# Replacements in a minibinder against ribonuclease VapC

The target was ribonuclease VapC from Cyanobacteriota.

Target sequence: MSHHPLVLVDSGVLFAFYSNTDTHHSRVVRFFANCTSRLLTTPSCVTEVNWLLSRDWRTQNEFLLDLAREVYECVPQLPQDFVRIAELNAQYADLPGDFADLSLVAISERLDIAAVASLDSDFDIYRRYRKQPFVRIL

Starting binder: VSDDLTDEEFDALEERARGDPRKLAVLRAYRRYIAALEDGDDEEAEEALDELIEAIRDYMRSRQ

All structures and outcomes below were computed from a model, so they are plausible predictions that no experiment has checked.

## 1. M60L

Replacing binder M60 with leucine left predicted affinity about the same. Both side chains reached from helix 3 to target L39 and V71, so leucine apparently offered an equivalent hydrophobic contact. The starting binder remained the template, the design on which the next mutant was built.

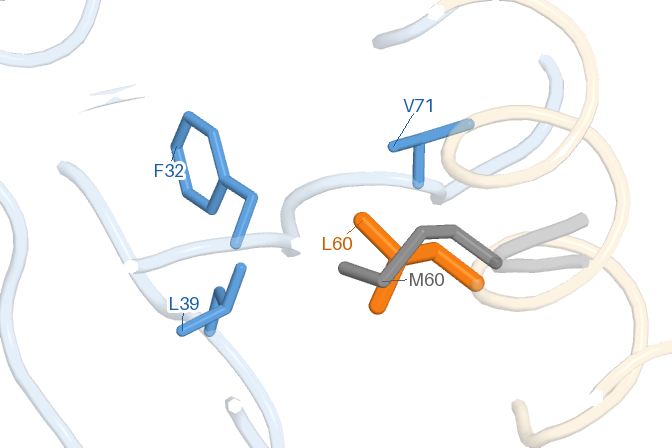
Binder M60L, with the old side chain gray, the new one orange, and target F32, L39 and V71 blue. Dashes in these pictures mark polar contacts in a single prediction; a bond that most other predictions lack is treated as absent in the text.

## 2. I53W

I53W, also in helix 3, was predicted to be harmless but no help, and was not kept. Isoleucine had touched target F17 and V29, whereas tryptophan lay against F17 and Y18. Nearby contacts shifted too, with binder Y33 replacing L52 against target V29. The gains and losses may have cancelled out.

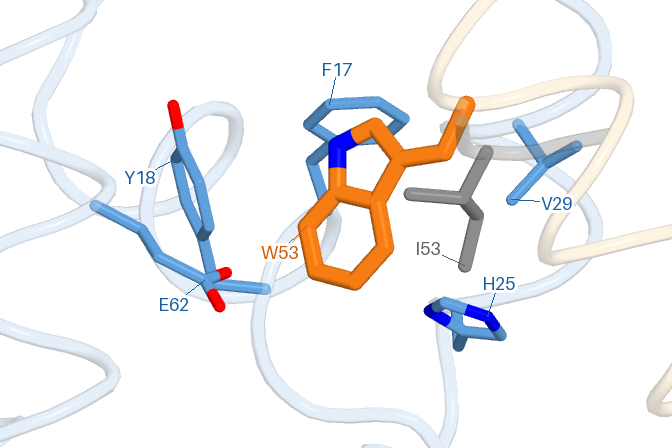
Binder I53W with target F17, Y18, H25, V29 and E62.

## 3. M60F

With M60F, predicted affinity rose sharply. Phenylalanine kept methionine's contacts with target L39 and V71 and also reached F32 and C35, while binder Y59 settled against target T36. The broad aromatic ring probably filled this hydrophobic patch more completely than methionine or leucine could. This mutant became the template.

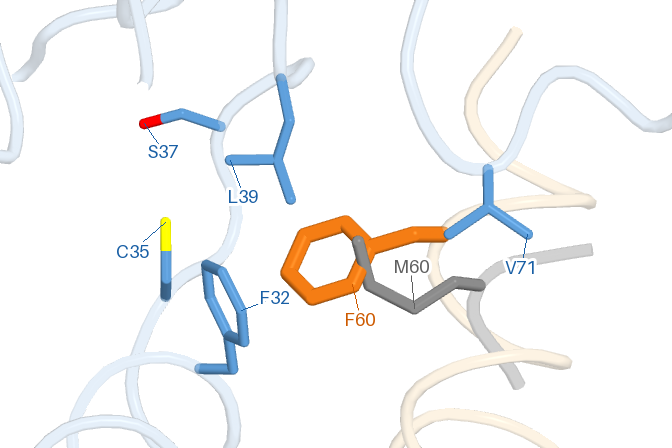
Binder M60F among target F32, C35, S37, L39 and V71.

## 4. Y59P

The modelled interface deteriorated severely with Y59P, which was discarded. Tyrosine had rested on target T36, but the mutant could not be placed reliably on the target. Proline lacks the backbone NH needed for helical hydrogen bonding, so it may have distorted helix 3 right beside binder F60.

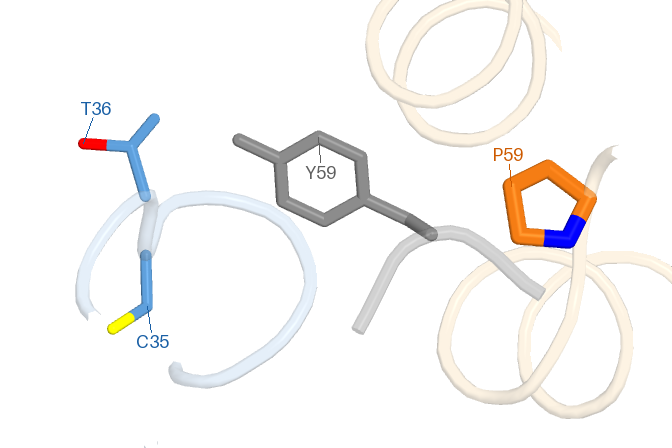
Binder Y59P, overlaid on the template's pose, near target C35 and T36.

## 5. R61P

R61P lowered predicted affinity and was not carried forward. Arginine had lain against target R69, bringing like charges together. Proline removed that repulsion and touched target R69, E70 and V71, and hydrogen bonds appeared elsewhere, although binder I56 lost contact with target V29. These contacts did not readily explain the decline; strain near the end of helix 3 was a possible cause.

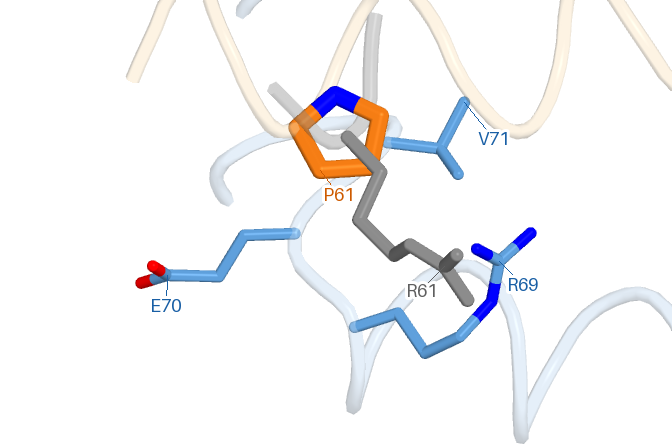
Binder R61P beside target R69, E70 and V71.

## 6. K23M

In helix 2, K23M was predicted to be very harmful, so the template kept its lysine. That lysine had donated a hydrogen bond to the backbone of target A33, and without it no dependable binding arrangement emerged. Methionine has a similar shape but neither a charge nor a donor group, suggesting that the polar tip mattered.

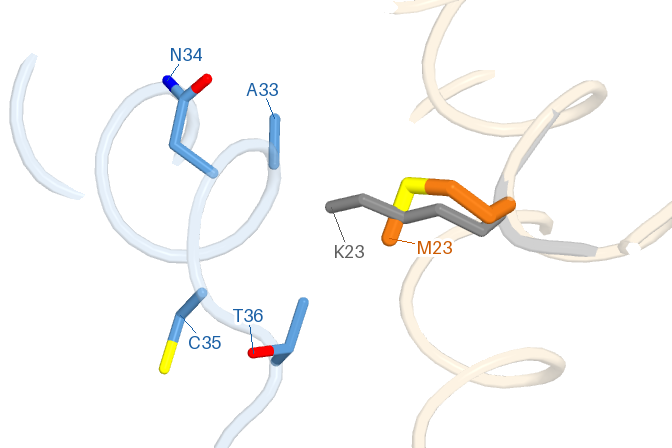
Binder K23M with target A33, N34, C35 and T36.

## 7. K23E

Predicted affinity fell with K23E, and the mutant was set aside. Glutamate could not supply lysine's hydrogen bond to target A33 and only grazed T36. The salt bridge from binder R57 to target E62 also disappeared. Target A33 sat near the end of a helix, where exposed carbonyl oxygens would probably suit a positive donor better than an acid.

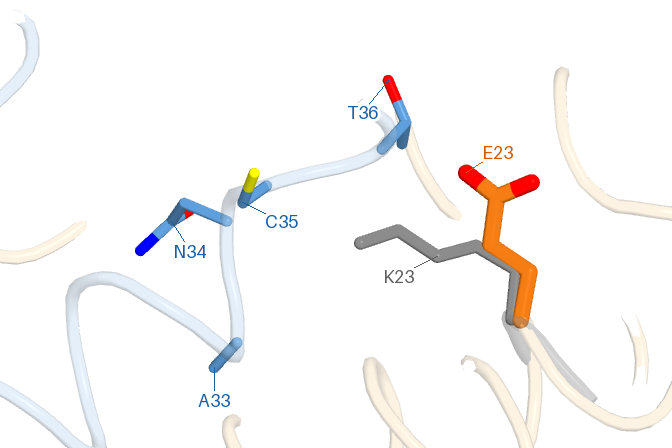
Binder K23E near target A33, N34, C35 and T36.

## 8. I53V and R57N

Together, I53V and R57N caused a large drop in predicted affinity, and neither was kept. In the template's helix 3, I53 had contacted target F17 and V29, and R57 had formed salt bridges with target E62 and D66. The mutant had no trustworthy placement. Losing those charge pairs was a plausible cause, but this mutant alone could not separate the replacements.

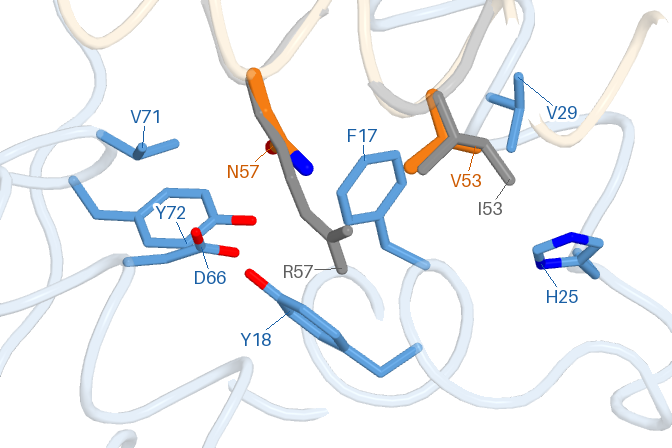
Binder I53V and R57N, overlaid on the template's pose, with target residues including F17, V29 and D66.

## 9. K23R

The modelled interface improved with K23R. Arginine preserved the hydrogen bond to the backbone of target A33 and added packing against T36. The gain came even though binder R57 lost its salt bridge to target E62 and binder R63 its hydrogen bond to the target T36 backbone. Taken with the methionine and glutamate results, this suggested a preference for a long, positive donor. The template now carried M60F and K23R.

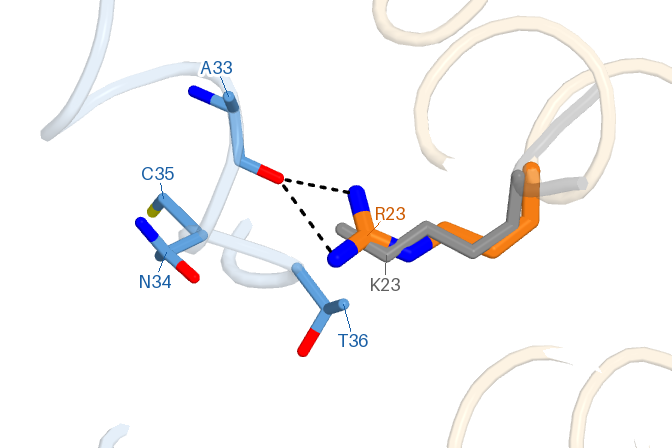
Binder K23R alongside target A33, N34, C35 and T36.

## 10. Y59F and Q64N

Combining Y59F with Q64N made little difference to predicted affinity, and the template stood. Phenylalanine leaned on target T36 as tyrosine had, so the hydroxyl seemed dispensable. At the binder's C-terminus, neither glutamine nor asparagine held a consistent contact with the target.

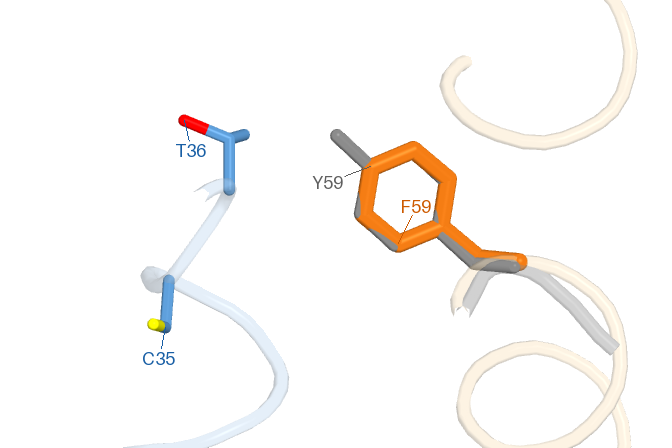
Binder Y59F with target C35 and T36.

## 11. R23N and F60Y

Predicted affinity fell steeply when R23N was paired with F60Y, and both were dropped. The shorter asparagine lost the hydrogen bond to target A33 and scarcely reached T36. Tyrosine still contacted target F32, L39 and V71, exchanged C35 for T36, and hydrogen-bonded to the backbone of F32 and T36. The damage could have come from shortening binder residue 23, from the cost of burying a hydroxyl in a hydrophobic patch, or from both.

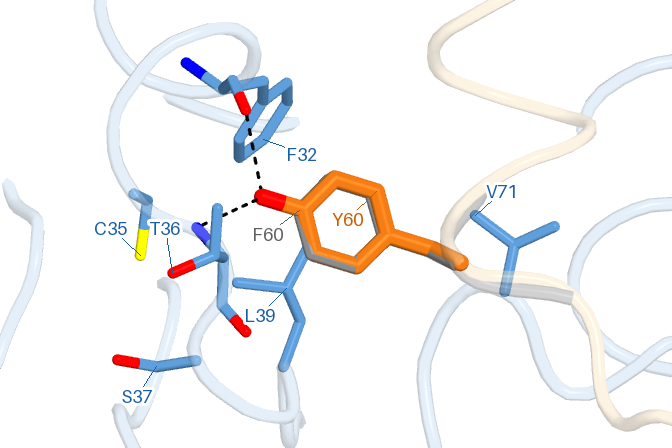
Binder F60Y among target F32, C35, T36, S37, L39 and V71.

## 12. I53V

On its own, I53V was predicted to be harmless, though it brought no gain and was not adopted. Valine, one carbon smaller, maintained isoleucine's contacts with target F17 and V29. This pointed to R57N as the likelier problem in mutant 8, although the template had since acquired K23R.

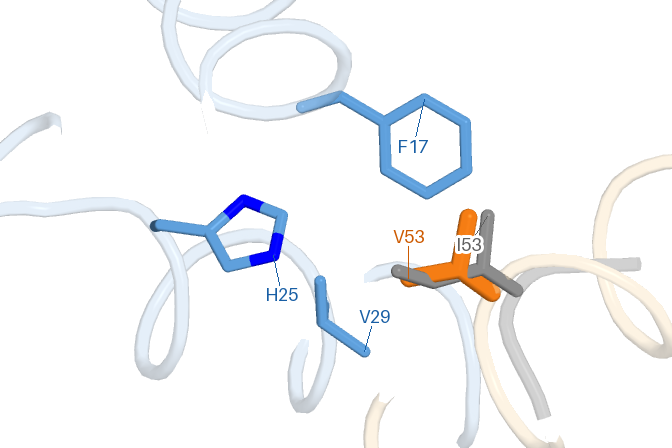
Binder I53V beside target F17, H25 and V29.

## 13. I53T

With I53T the modelled interface deteriorated, so isoleucine stayed. Threonine touched target F17 but lost V29, and new salt bridges from binder R57 to target E62 and binder R61 to target D66 did not compensate. Because threonine is about the size of valine, and both valine and tryptophan were tolerated, polarity was a more likely cause than size.

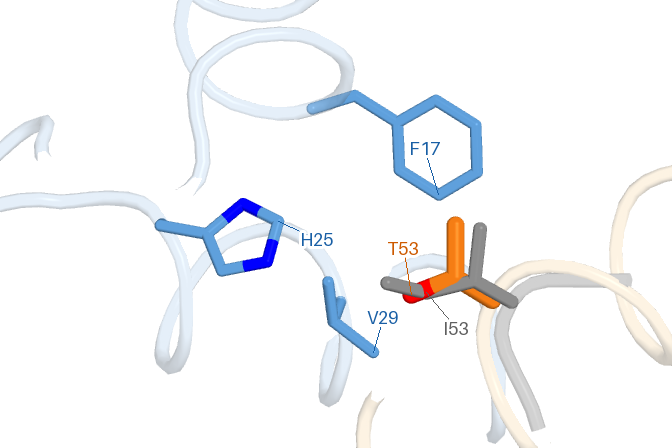
Binder I53T beside target F17, H25 and V29.

## 14. R61A and R63L

The pair R61A and R63L, late in helix 3, raised predicted affinity and entered the template. Alanine retained the contact with target R69 and added V71. Leucine lay against target R38, whereas binder R63 had lacked a stable partner. Binder D58 also gained a salt bridge to target R69, and binder Q64 met target E70. Removing positive charge near the target's arginines may have helped, but neither replacement was tested alone.

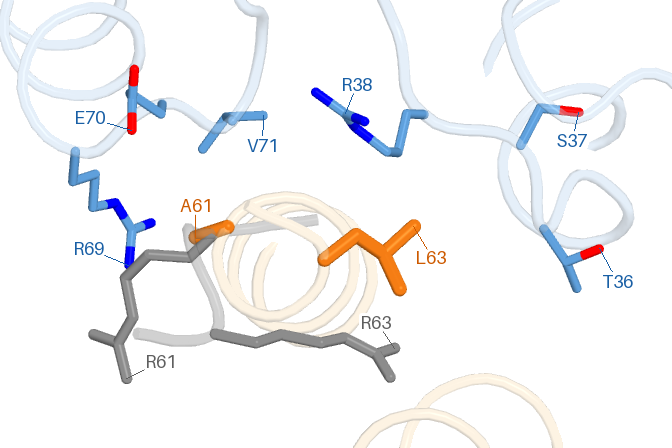
Binder R61A and R63L with target T36, S37, R38, R69, E70 and V71.

## 15. Q64N

Predicted affinity held roughly steady with Q64N, leaving the template unchanged. Asparagine kept glutamine's contact with target E70 and added hydrogen bonds to target R38 and the E70 backbone. Such bonds may be worth little at a flexible chain end, where water competes for them.

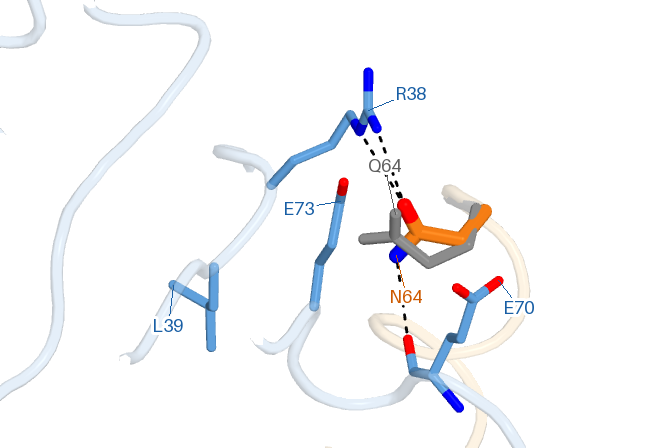
Binder Q64N near target R38, L39, E70 and E73.

## 16. Y59F

Y59F alone was predicted to be neutral and was not retained. Either ring rested against target T36, supporting the inference from mutant 10 that the hydroxyl contributed little.

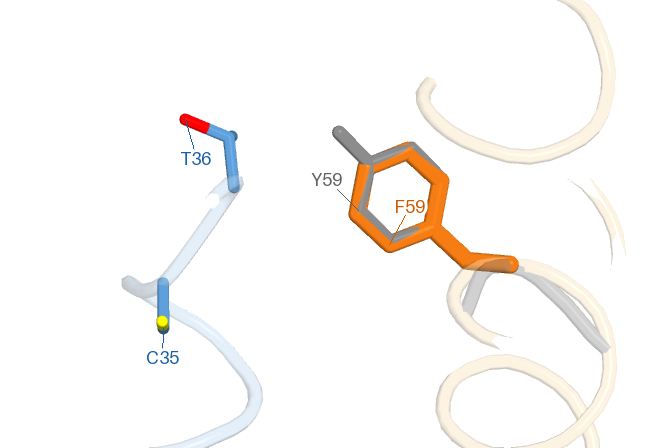
Binder Y59F next to target C35 and T36.

## The final design and what the predictions favor

The best design overall was mutant 14, carrying K23R, M60F, R61A and R63L. Its interface was modelled with confidence, and its predicted affinity was far above that of the starting binder.

Final sequence: VSDDLTDEEFDALEERARGDPRRLAVLRAYRRYIAALEDGDDEEAEEALDELIEAIRDYFASLQ

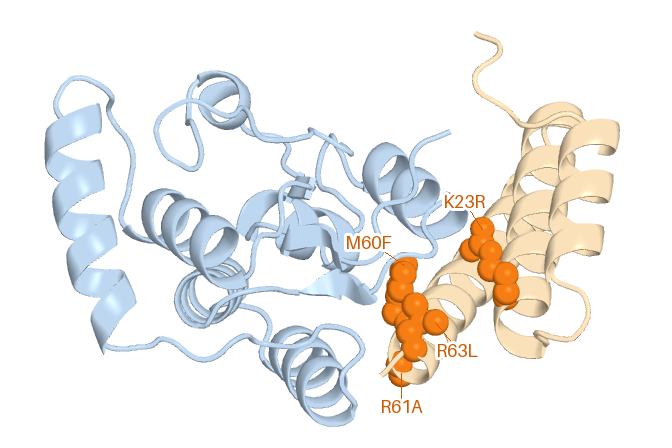
The final complex, with the target pale blue, the binder pale orange, and side chains that differ from the start as orange spheres.

The predictions favor a hydrophobic face on binder helix 3, anchored by phenylalanine at position 60 against target F32, C35, L39 and V71. Binder L49, L52, I53 and I56 extended that face across target F17, V29 and A33, with position 53 accepting nonpolar side chains of quite different sizes. Either tyrosine or phenylalanine served at binder position 59.

Around this core, they favor a long, positive donor at binder position 23, preferably arginine, for the backbone of target A33, and probably arginine at 57 opposite target D66. Alanine at 61 and leucine at 63 were favored as a pair, with binder D58 facing target R69. They argue against proline in helix 3, a small polar residue at 53, and methionine or glutamate at 23. Asparagine at 23 or 57 and tyrosine at 60 also look risky, although each was seen only in a double mutant.